# Nanobody variants against a Streptomyces DUF5133 protein

The target was a DUF5133 domain-containing protein from an unclassified Streptomyces, and the sequence used may be just one domain of it.

Target sequence: MLHPTPGDLRAALSCYADAVIEDERHSTPDTVRRREDTAYTLCVMTGVNEVRQALHTADTLLRTGAPKVTTLPKGGRRSAPTRPKRTDTAAV

Starting nanobody (VHH): EVQLLESGGGEVQPGGSLRLSCAASGFTFGPDLMSWYRQAPGKQREWVSTIILGDIKKYAESVKGRFTISRDNAKNTLYLQMSSLRAEDTAVYYCATLVFDDEGGPTRERTYWGQGTLVTVKP

Folding the sequences together gives this model.
Amino acid sequence: MLHPTPGDLRAALSCYADAVIEDERHSTPDTVRRREDTAYTLCVMTGVNEVRQALHTADTLLRTGAPKVTTLPKGGRRSAPTRPKRTDTAAV
Amino acid sequence: EVQLLESGGGEVQPGGSLRLSCAASGFTFGPDLMSWYRQAPGKQREWVSTIILGDIKKYAESVKGRFTISRDNAKNTLYLQMSSLRAEDTAVYYCATLVFDDEGGPTRERTYWGQGTLVTVKP
């Protein structure tokens, strides 16, 4: 698998945004799961283990257009980032 | 403390234009995802538009082609350029932003909301 292209990265960001929008409009166990899954995909693509860092890394990559420097394993020996498992059921 | 302050609302004739602003502050990092929602009196709040990282933009079908979302990353300011306004666009427009909880514990996204700015399109 090649490094994510800018197009792949934009598609993943779009999926994440969709998942967040749906989860905020009407949160269900399925929308929460999809939000977590799309966040996980971004983490894998950017080589980090937290979605905030994934978003910042993606921002840097898209703004500079720099070639992907492989500083983290590509499907390597380390496990994928752990998804957040915290449940926040704020009364919204 | 996360703070969102909307401005730019007002009265406009059908077909007119307005530009809304939302100044965001109080984050450990800048907001990851910023959105506009709106709520007409007696109606449920409706999603309008979302921008992530200033690059990926999403719009509700009802506003696609008429509204443009944008963000000034240096100022953490979100904008909504509204054009070709219609009576059904009359609502209080709210800025919303996704921020990570930076109080101990596992990282979790939390949505913060502004106070809203009223847009009135005279029929």

The site lay on the target's helices. One stretch mixed nonpolar L13, A17, V20 and I21 with R10, S14, Y16, D18, E24 and R25. The site also took in R35 and a stretch from V51 to R63 that included R52, L55, H56 and D59.

All structures and binding outcomes here were computed, and none was measured. Numbering is sequential along each chain and follows no antibody scheme. Each variant was made from the running best, initially the starting nanobody, and compared with it.

## 1. R108G

R108G in CDR3 left predicted affinity about the same and was not kept. The arginine had only grazed target V32, and glycine made no lasting contact, so the long side chain appeared dispensable.

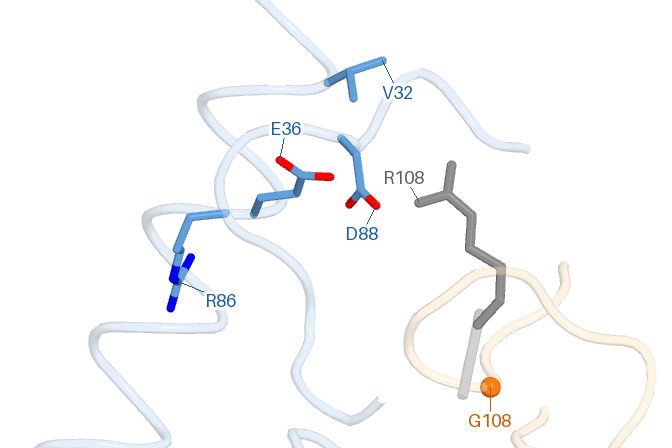
R108G near target V32 and E36, with the old side chain gray, the new residue orange and target residues blue. Only one of the repeated predictions is pictured each time, with dashes for its possible hydrogen bonds; the text follows the consensus of the predictions, so the two can differ.

## 2. L53Y, F100R, T107D

L53Y in CDR2, with F100R and T107D in CDR3, was predicted to impair binding. Binder Y53 hydrogen-bonded to the backbone of target L55 but lost A58. Binder F100 had packed against target V51 and R52, whereas arginine only brushed Y16 and R52. Binder D107 gave up a marginal contact with target E50, and hydrogen bonds to target Y16 and E24 vanished elsewhere. A positive charge beside target R52 was a plausible liability, though not tested alone.

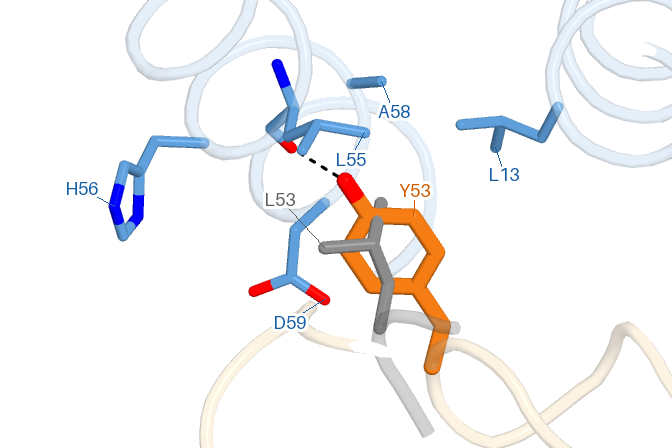
L53Y among target L13, L55, A58 and D59.

## 3. D32F

With D32F in CDR1, predicted affinity rose, and this variant became the running best. Aspartate had rested against target L55. In a shifted pose, phenylalanine covered both L55 and H56. An aromatic ring probably suited this leucine and histidine surface better than a carboxylate, which is costly to shield from water.

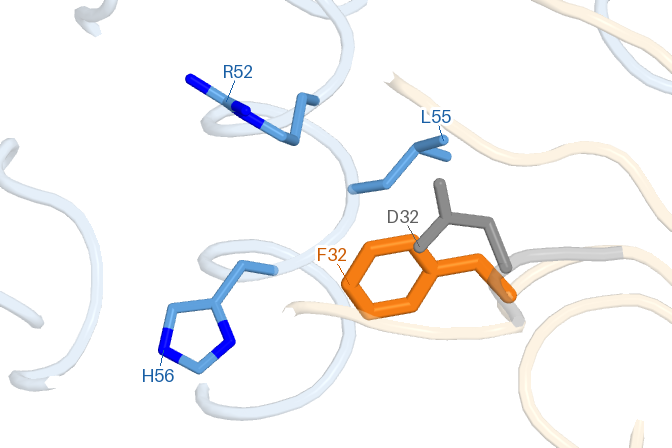
D32F near target R52, L55 and H56, with the old binder overlaid on the new pose.

## 4. F32D, E103D, T107G

The calculation disfavored F32D combined with the CDR3 mutations E103D and T107G. The pose moved, and binder position 32 let go of target L55 and H56. Glycine removed the hydrogen bonds that binder T107 made to target E50 and R52 in the running best, while position 103 stayed off the interface. The result fitted a preference for phenylalanine over aspartate at 32, although T107G may have contributed.

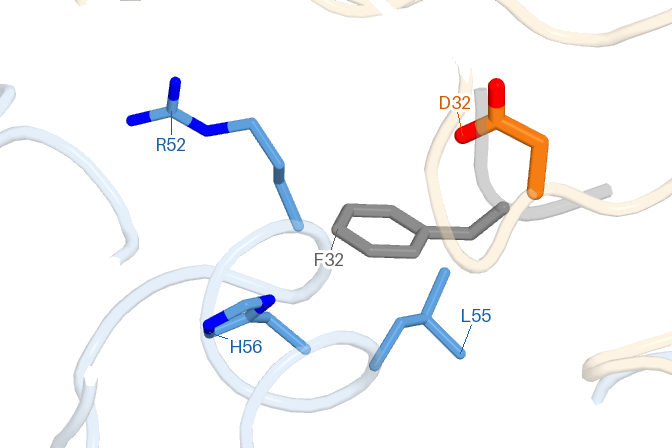
F32D beside target R52, L55 and H56.

## 5. F32H, I52L, F100Y

Together, F32H, I52L and F100Y, one in each CDR, made little difference to predicted binding. Binder H32 lost target L55 and H56, but the pose adjusted and binder P31 covered them instead, perhaps compensating. Binder position 52 exchanged target Y16 and A17 for L13 and L55. Binder Y100 kept the ring's packing and added a hydrogen bond to target Y16. The running best stood.

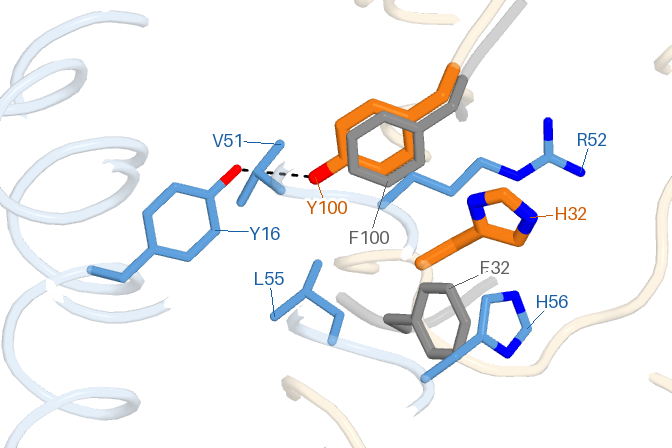
F100Y and F32H with target Y16, V51, R52, L55 and H56.

## 6. T28S, F32M

Predicted affinity held level with T28S and F32M in CDR1, and neither was kept. Binder position 28 had no stable contact in either form. Methionine covered target L55 and H56 as phenylalanine had, and in the shifted pose binder D102 formed a salt bridge with target R52. This suggested that a flexible nonpolar side chain could stand in for the ring.

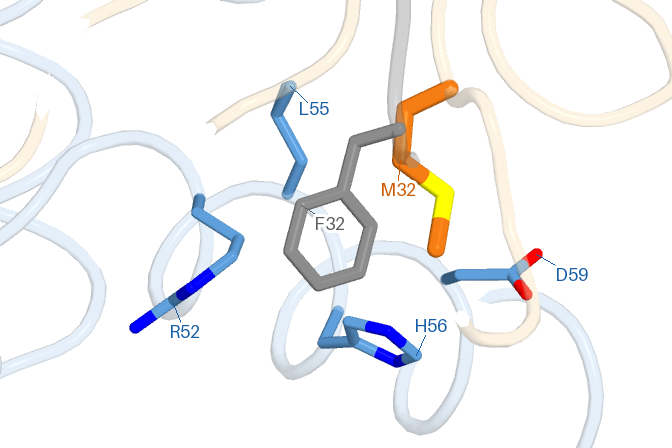
F32M with target R52, L55, H56 and D59.

## 7. D55L, F100M, T111E

The variant carrying D55L in CDR2 and F100M and T111E in CDR3 was predicted to bind far more weakly. The pose changed, and the new leucine reached target L62, but binder M100 lost target V51. Binder T111 had packed against and hydrogen-bonded to target E24, and glutamate did neither. Repulsion between the two glutamates may have added to the cost of losing the ring at 100.

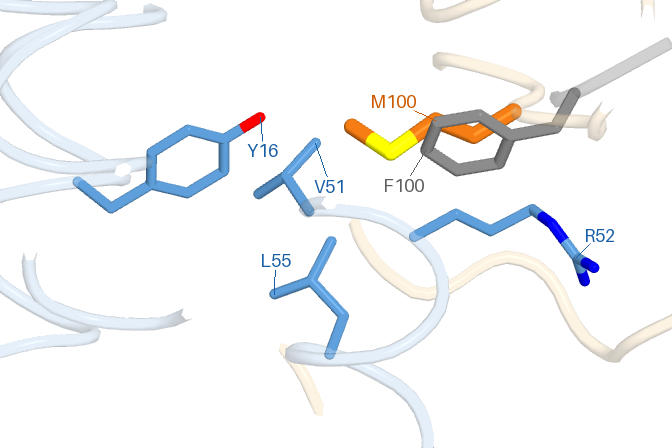
F100M near target Y16, V51, R52 and L55, with the old binder overlaid on the new pose.

## 8. F32I, D55Q, T107W

Predicted affinity fell with F32I, D55Q and T107W. In an altered pose, binder I32 reached target L55 but not H56. Binder W107 lay against target E50 and V51 without threonine's hydrogen bonds. These losses apparently outweighed the gains of binder Q55, which hydrogen-bonded to target D59 and touched L62.

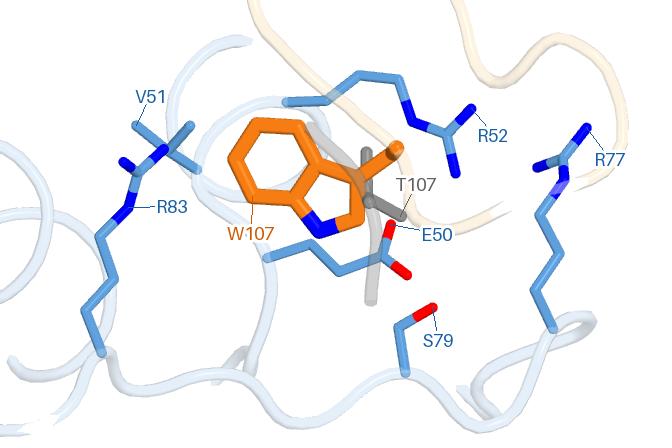
T107W near target E50, V51 and R52.

## 9. K58V, F100I, T111N

K58V in CDR2, together with F100I and T111N, was strongly disfavored by the calculation. No reliable pose emerged, so the new contacts could not be read. In the running best, binder K58 had hydrogen-bonded to target S14 and formed a salt bridge with D18, neither of which a valine side chain can do. The binder's F100 packing and its T111 bond to target E24 were also at stake, so the cause remained unresolved.

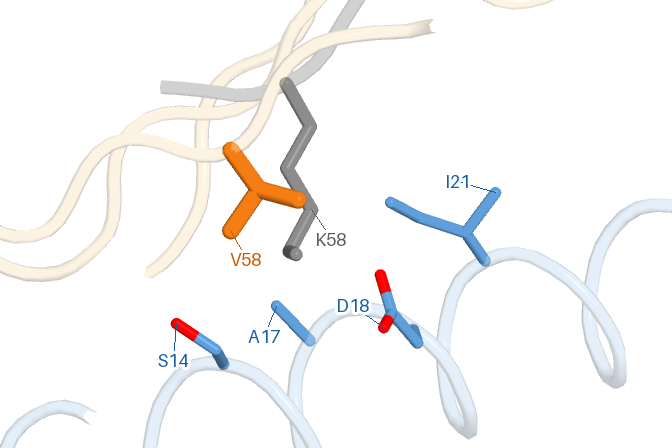
K58V with target S14, A17, D18 and I21.

## 10. G54E

G54E in CDR2 left predicted binding essentially unchanged, and the running best stayed. Glutamate formed a salt bridge with target R63 where glycine had made no stable contact. Ion pairs often gain little over their interactions with water, which may explain the flat result.

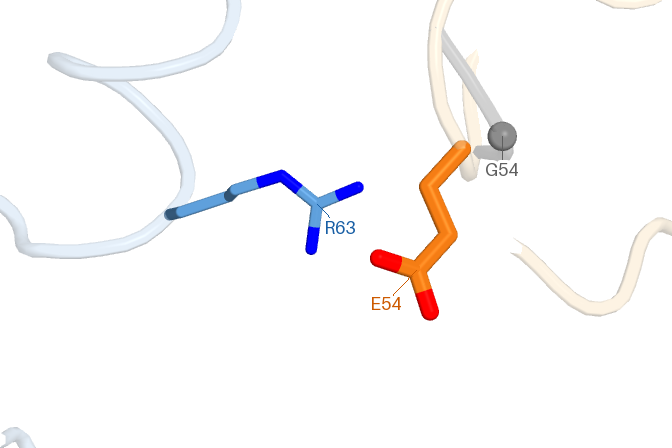
G54E beside target R63.

## 11. L53W, Y112V

Predicted affinity was lower with L53W in CDR2 and Y112V in CDR3. Binder L53 had sat against target L13, A58 and D59, whereas tryptophan lay on L55, H56 and D59. As the pose moved, binder F32 left target H56 and met L13 and Y16, and binder I56 lost target L13. Position 112 of the binder stayed out of contact. The bulky indole may have displaced its neighbors.

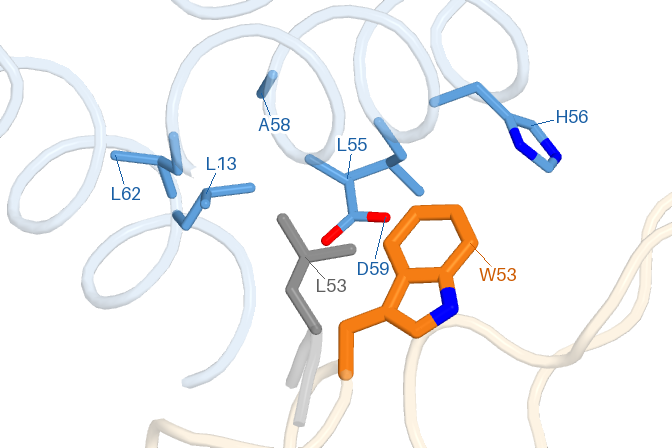
L53W among target L13, L55, H56, A58 and D59.

## 12. L53I, D55K

The calculation was indifferent to L53I and D55K in CDR2, and neither was kept. Despite a pose shift, isoleucine retained leucine's partners and added target L55, while binder F29 gained target H56. Binder position 55 had no lasting contact with either charge. An aliphatic side chain of leucine's size seemed sufficient at 53.

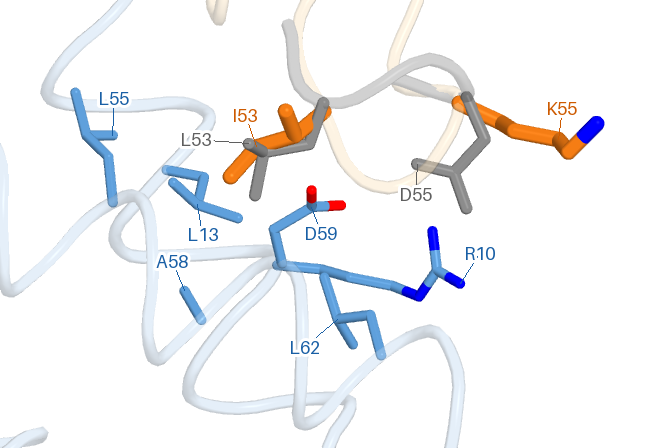
L53I and D55K with target R10, L13, L55, A58 and D59.

## 13. D101R, E109L

D101R and E109L in CDR3 were predicted to weaken binding. Binder E109 had formed a salt bridge with target R35 and a hydrogen bond with Y16, but leucine merely skimmed R35. Neither residue at binder position 101 engaged the target. The pose shifted, giving CDR1 new contacts with target H56 and D59 while binder F100 lost target L55. Losing the charge pair was one likely cost.

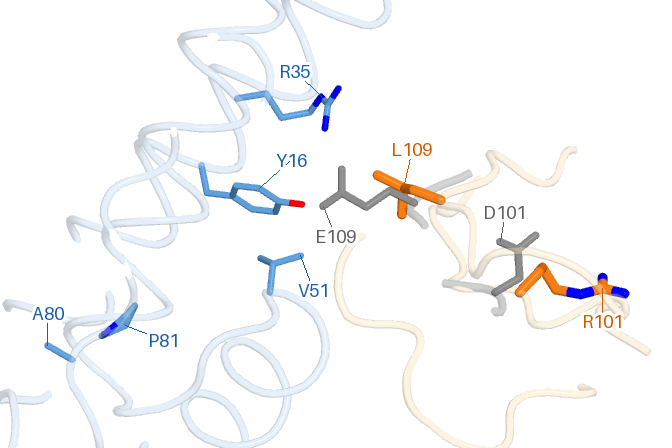
E109L and D101R with target Y16, R35 and V51.

## 14. K58R, F100W

With K58R and F100W, the nanobody was predicted to bind more weakly. In a shifted pose, binder R58 kept the salt bridge to target D18 but lost lysine's packing and its hydrogen bond to target S14. Binder W100 retained target V51, R52 and L55. The contacts pointed toward position 58, where charge alone may not have been enough, but the mutations were not separated.

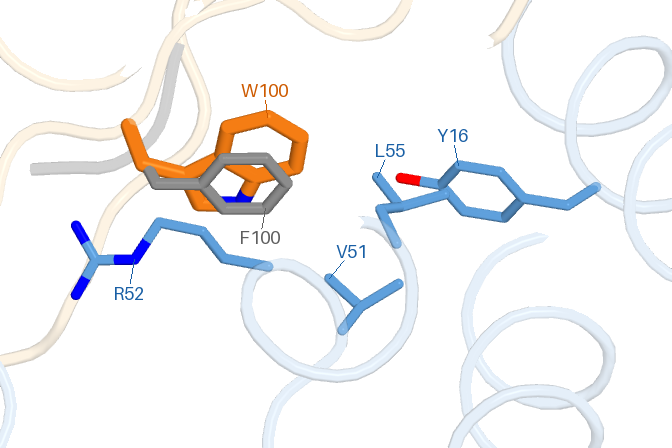
F100W with target Y16, V51, R52 and L55.

## 15. P31I, D101Y, T107S

P31I in CDR1, with D101Y and T107S in CDR3, was predicted to improve binding, and all three entered the running best. Binder positions 31 and 101 made no persistent contact before or after. Binder S107 kept the hydrogen bond to target E50 and the packing on R52, but no longer hydrogen-bonded to R52. Binder E109 also lost its bond to target Y16. The contacts did not explain the gain.

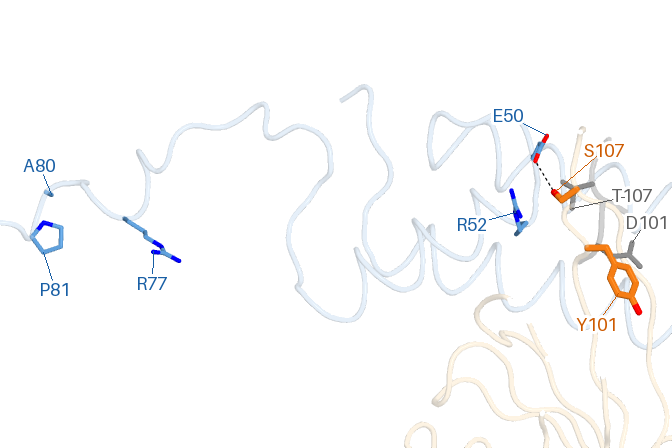
T107S and D101Y near target E50 and R52.

## 16. I52L, G54E

The calculation favored I52L and G54E in CDR2, and both were carried into the running best. Binder L52 kept target A17 and traded Y16 for L13, while binder E54 only grazed target R63. Binder K58 moved its packing from target A17 and D18 to I21, and binder L33 lost target A17. Since G54E alone had been neutral, repacking around L52 may have helped. However, I52L had also appeared in a neutral variant, so the benefit may depend on the combination or background.

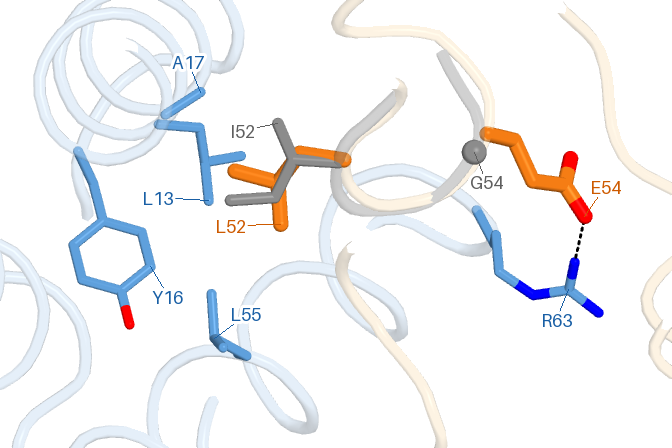
I52L and G54E with target L13, Y16, A17 and R63, with the old binder overlaid on the new pose.

## 17. D55P, R108T, E109H

Predicted affinity dropped with D55P, R108T and E109H. In the running best, binder D55 formed a salt bridge with target R10, as did binder E109 with target R35. Proline only packed against R10, and histidine offered R35 a hydrogen bond and packing. Binder position 108 remained free, and the pose shifted, costing binder T111 its packing on target E24. The new contacts seemed poor substitutes for the charge pairs.

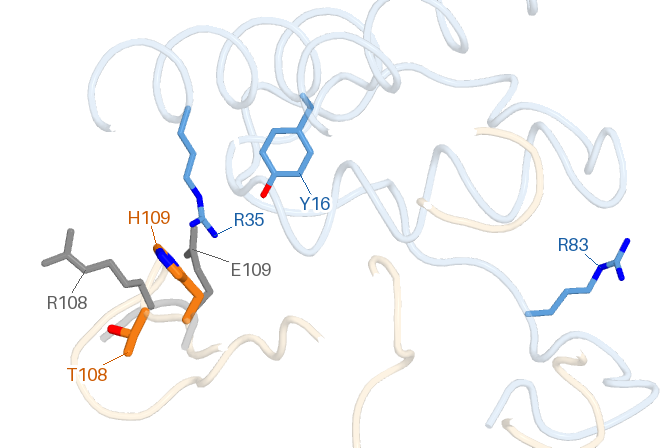
E109H and R108T with target Y16, R35 and R83.

## 18. F29Y

F29Y in CDR1 produced no clear change in predicted affinity and was not kept. Both rings rested on target R52, and the added hydroxyl found no stable partner on the target.

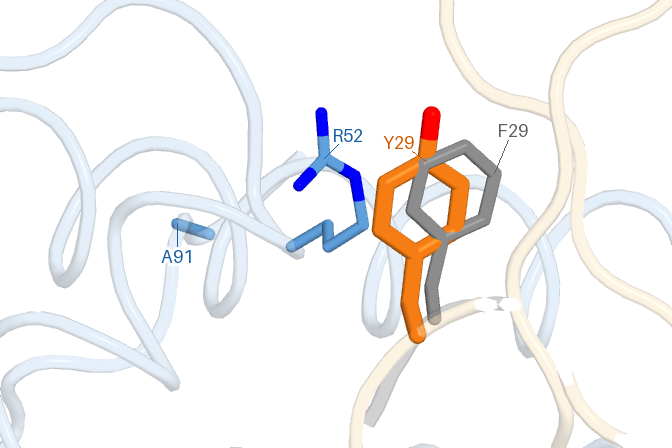
F29Y with target R52 and A91.

## 19. E103W, E109M

E103W and E109M in CDR3 were predicted to impair binding. Binder position 103 again stayed off the target. Methionine lay against target R35 without the salt bridge, and binder T111 lost both its hydrogen bond and its packing with target E24. Every variant replacing binder E109 was disfavored, suggesting that its charge mattered, though each carried other mutations.

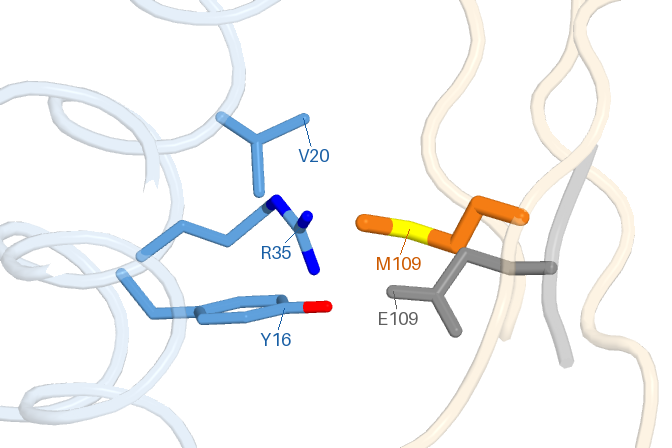
E109M with target Y16, V20 and R35.

## The overall best design

Variant 16 was the overall best, carrying P31I, D32F, I52L, G54E, D101Y and T107S. It was predicted to bind far more tightly than the start, with a confidently modelled interface.

Final sequence: EVQLLESGGGEVQPGGSLRLSCAASGFTFGIFLMSWYRQAPGKQREWVSTILLEDIKKYAESVKGRFTISRDNAKNTLYLQMSSLRAEDTAVYYCATLVFYDEGGPSRERTYWGQGTLVTVKP

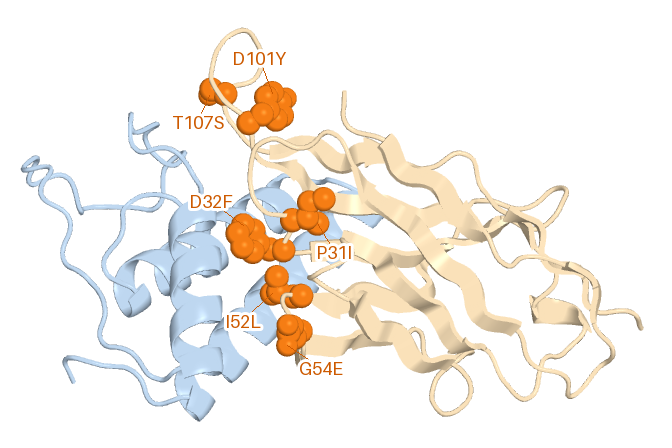
The final complex, with the target pale blue, the binder pale orange and side chains that differ from the start as orange spheres.

## What this target wants from a binder

The predictions favored nonpolar cover for the target's helices. The clearest case was binder position 32, where phenylalanine over target L55 and H56 beat aspartate, and methionine appeared acceptable. Leucine or isoleucine suited binder positions 52 and 53, around target L13, A17 and A58. Binder F100 covered target V51, R52 and L55, and tyrosine was tolerated there and at binder position 29. Binder L33, W47, T50 and I56 also packed against the target but were never varied.

The favored design also had matched polar partners: binder K58 with target S14 and D18, binder E109 with target R35, and binder T111 with target E24. The salt bridge from binder D55 to target R10 came and went with the pose and seemed less essential.

The predictions disfavored variants with large aromatics at binder position 53, aspartate at 32, a nonaromatic residue at 100, or replacements for K58, E109 or T111. Most of these warnings rest on combined mutations. An added salt bridge or hydrogen bond did not reliably raise predicted affinity.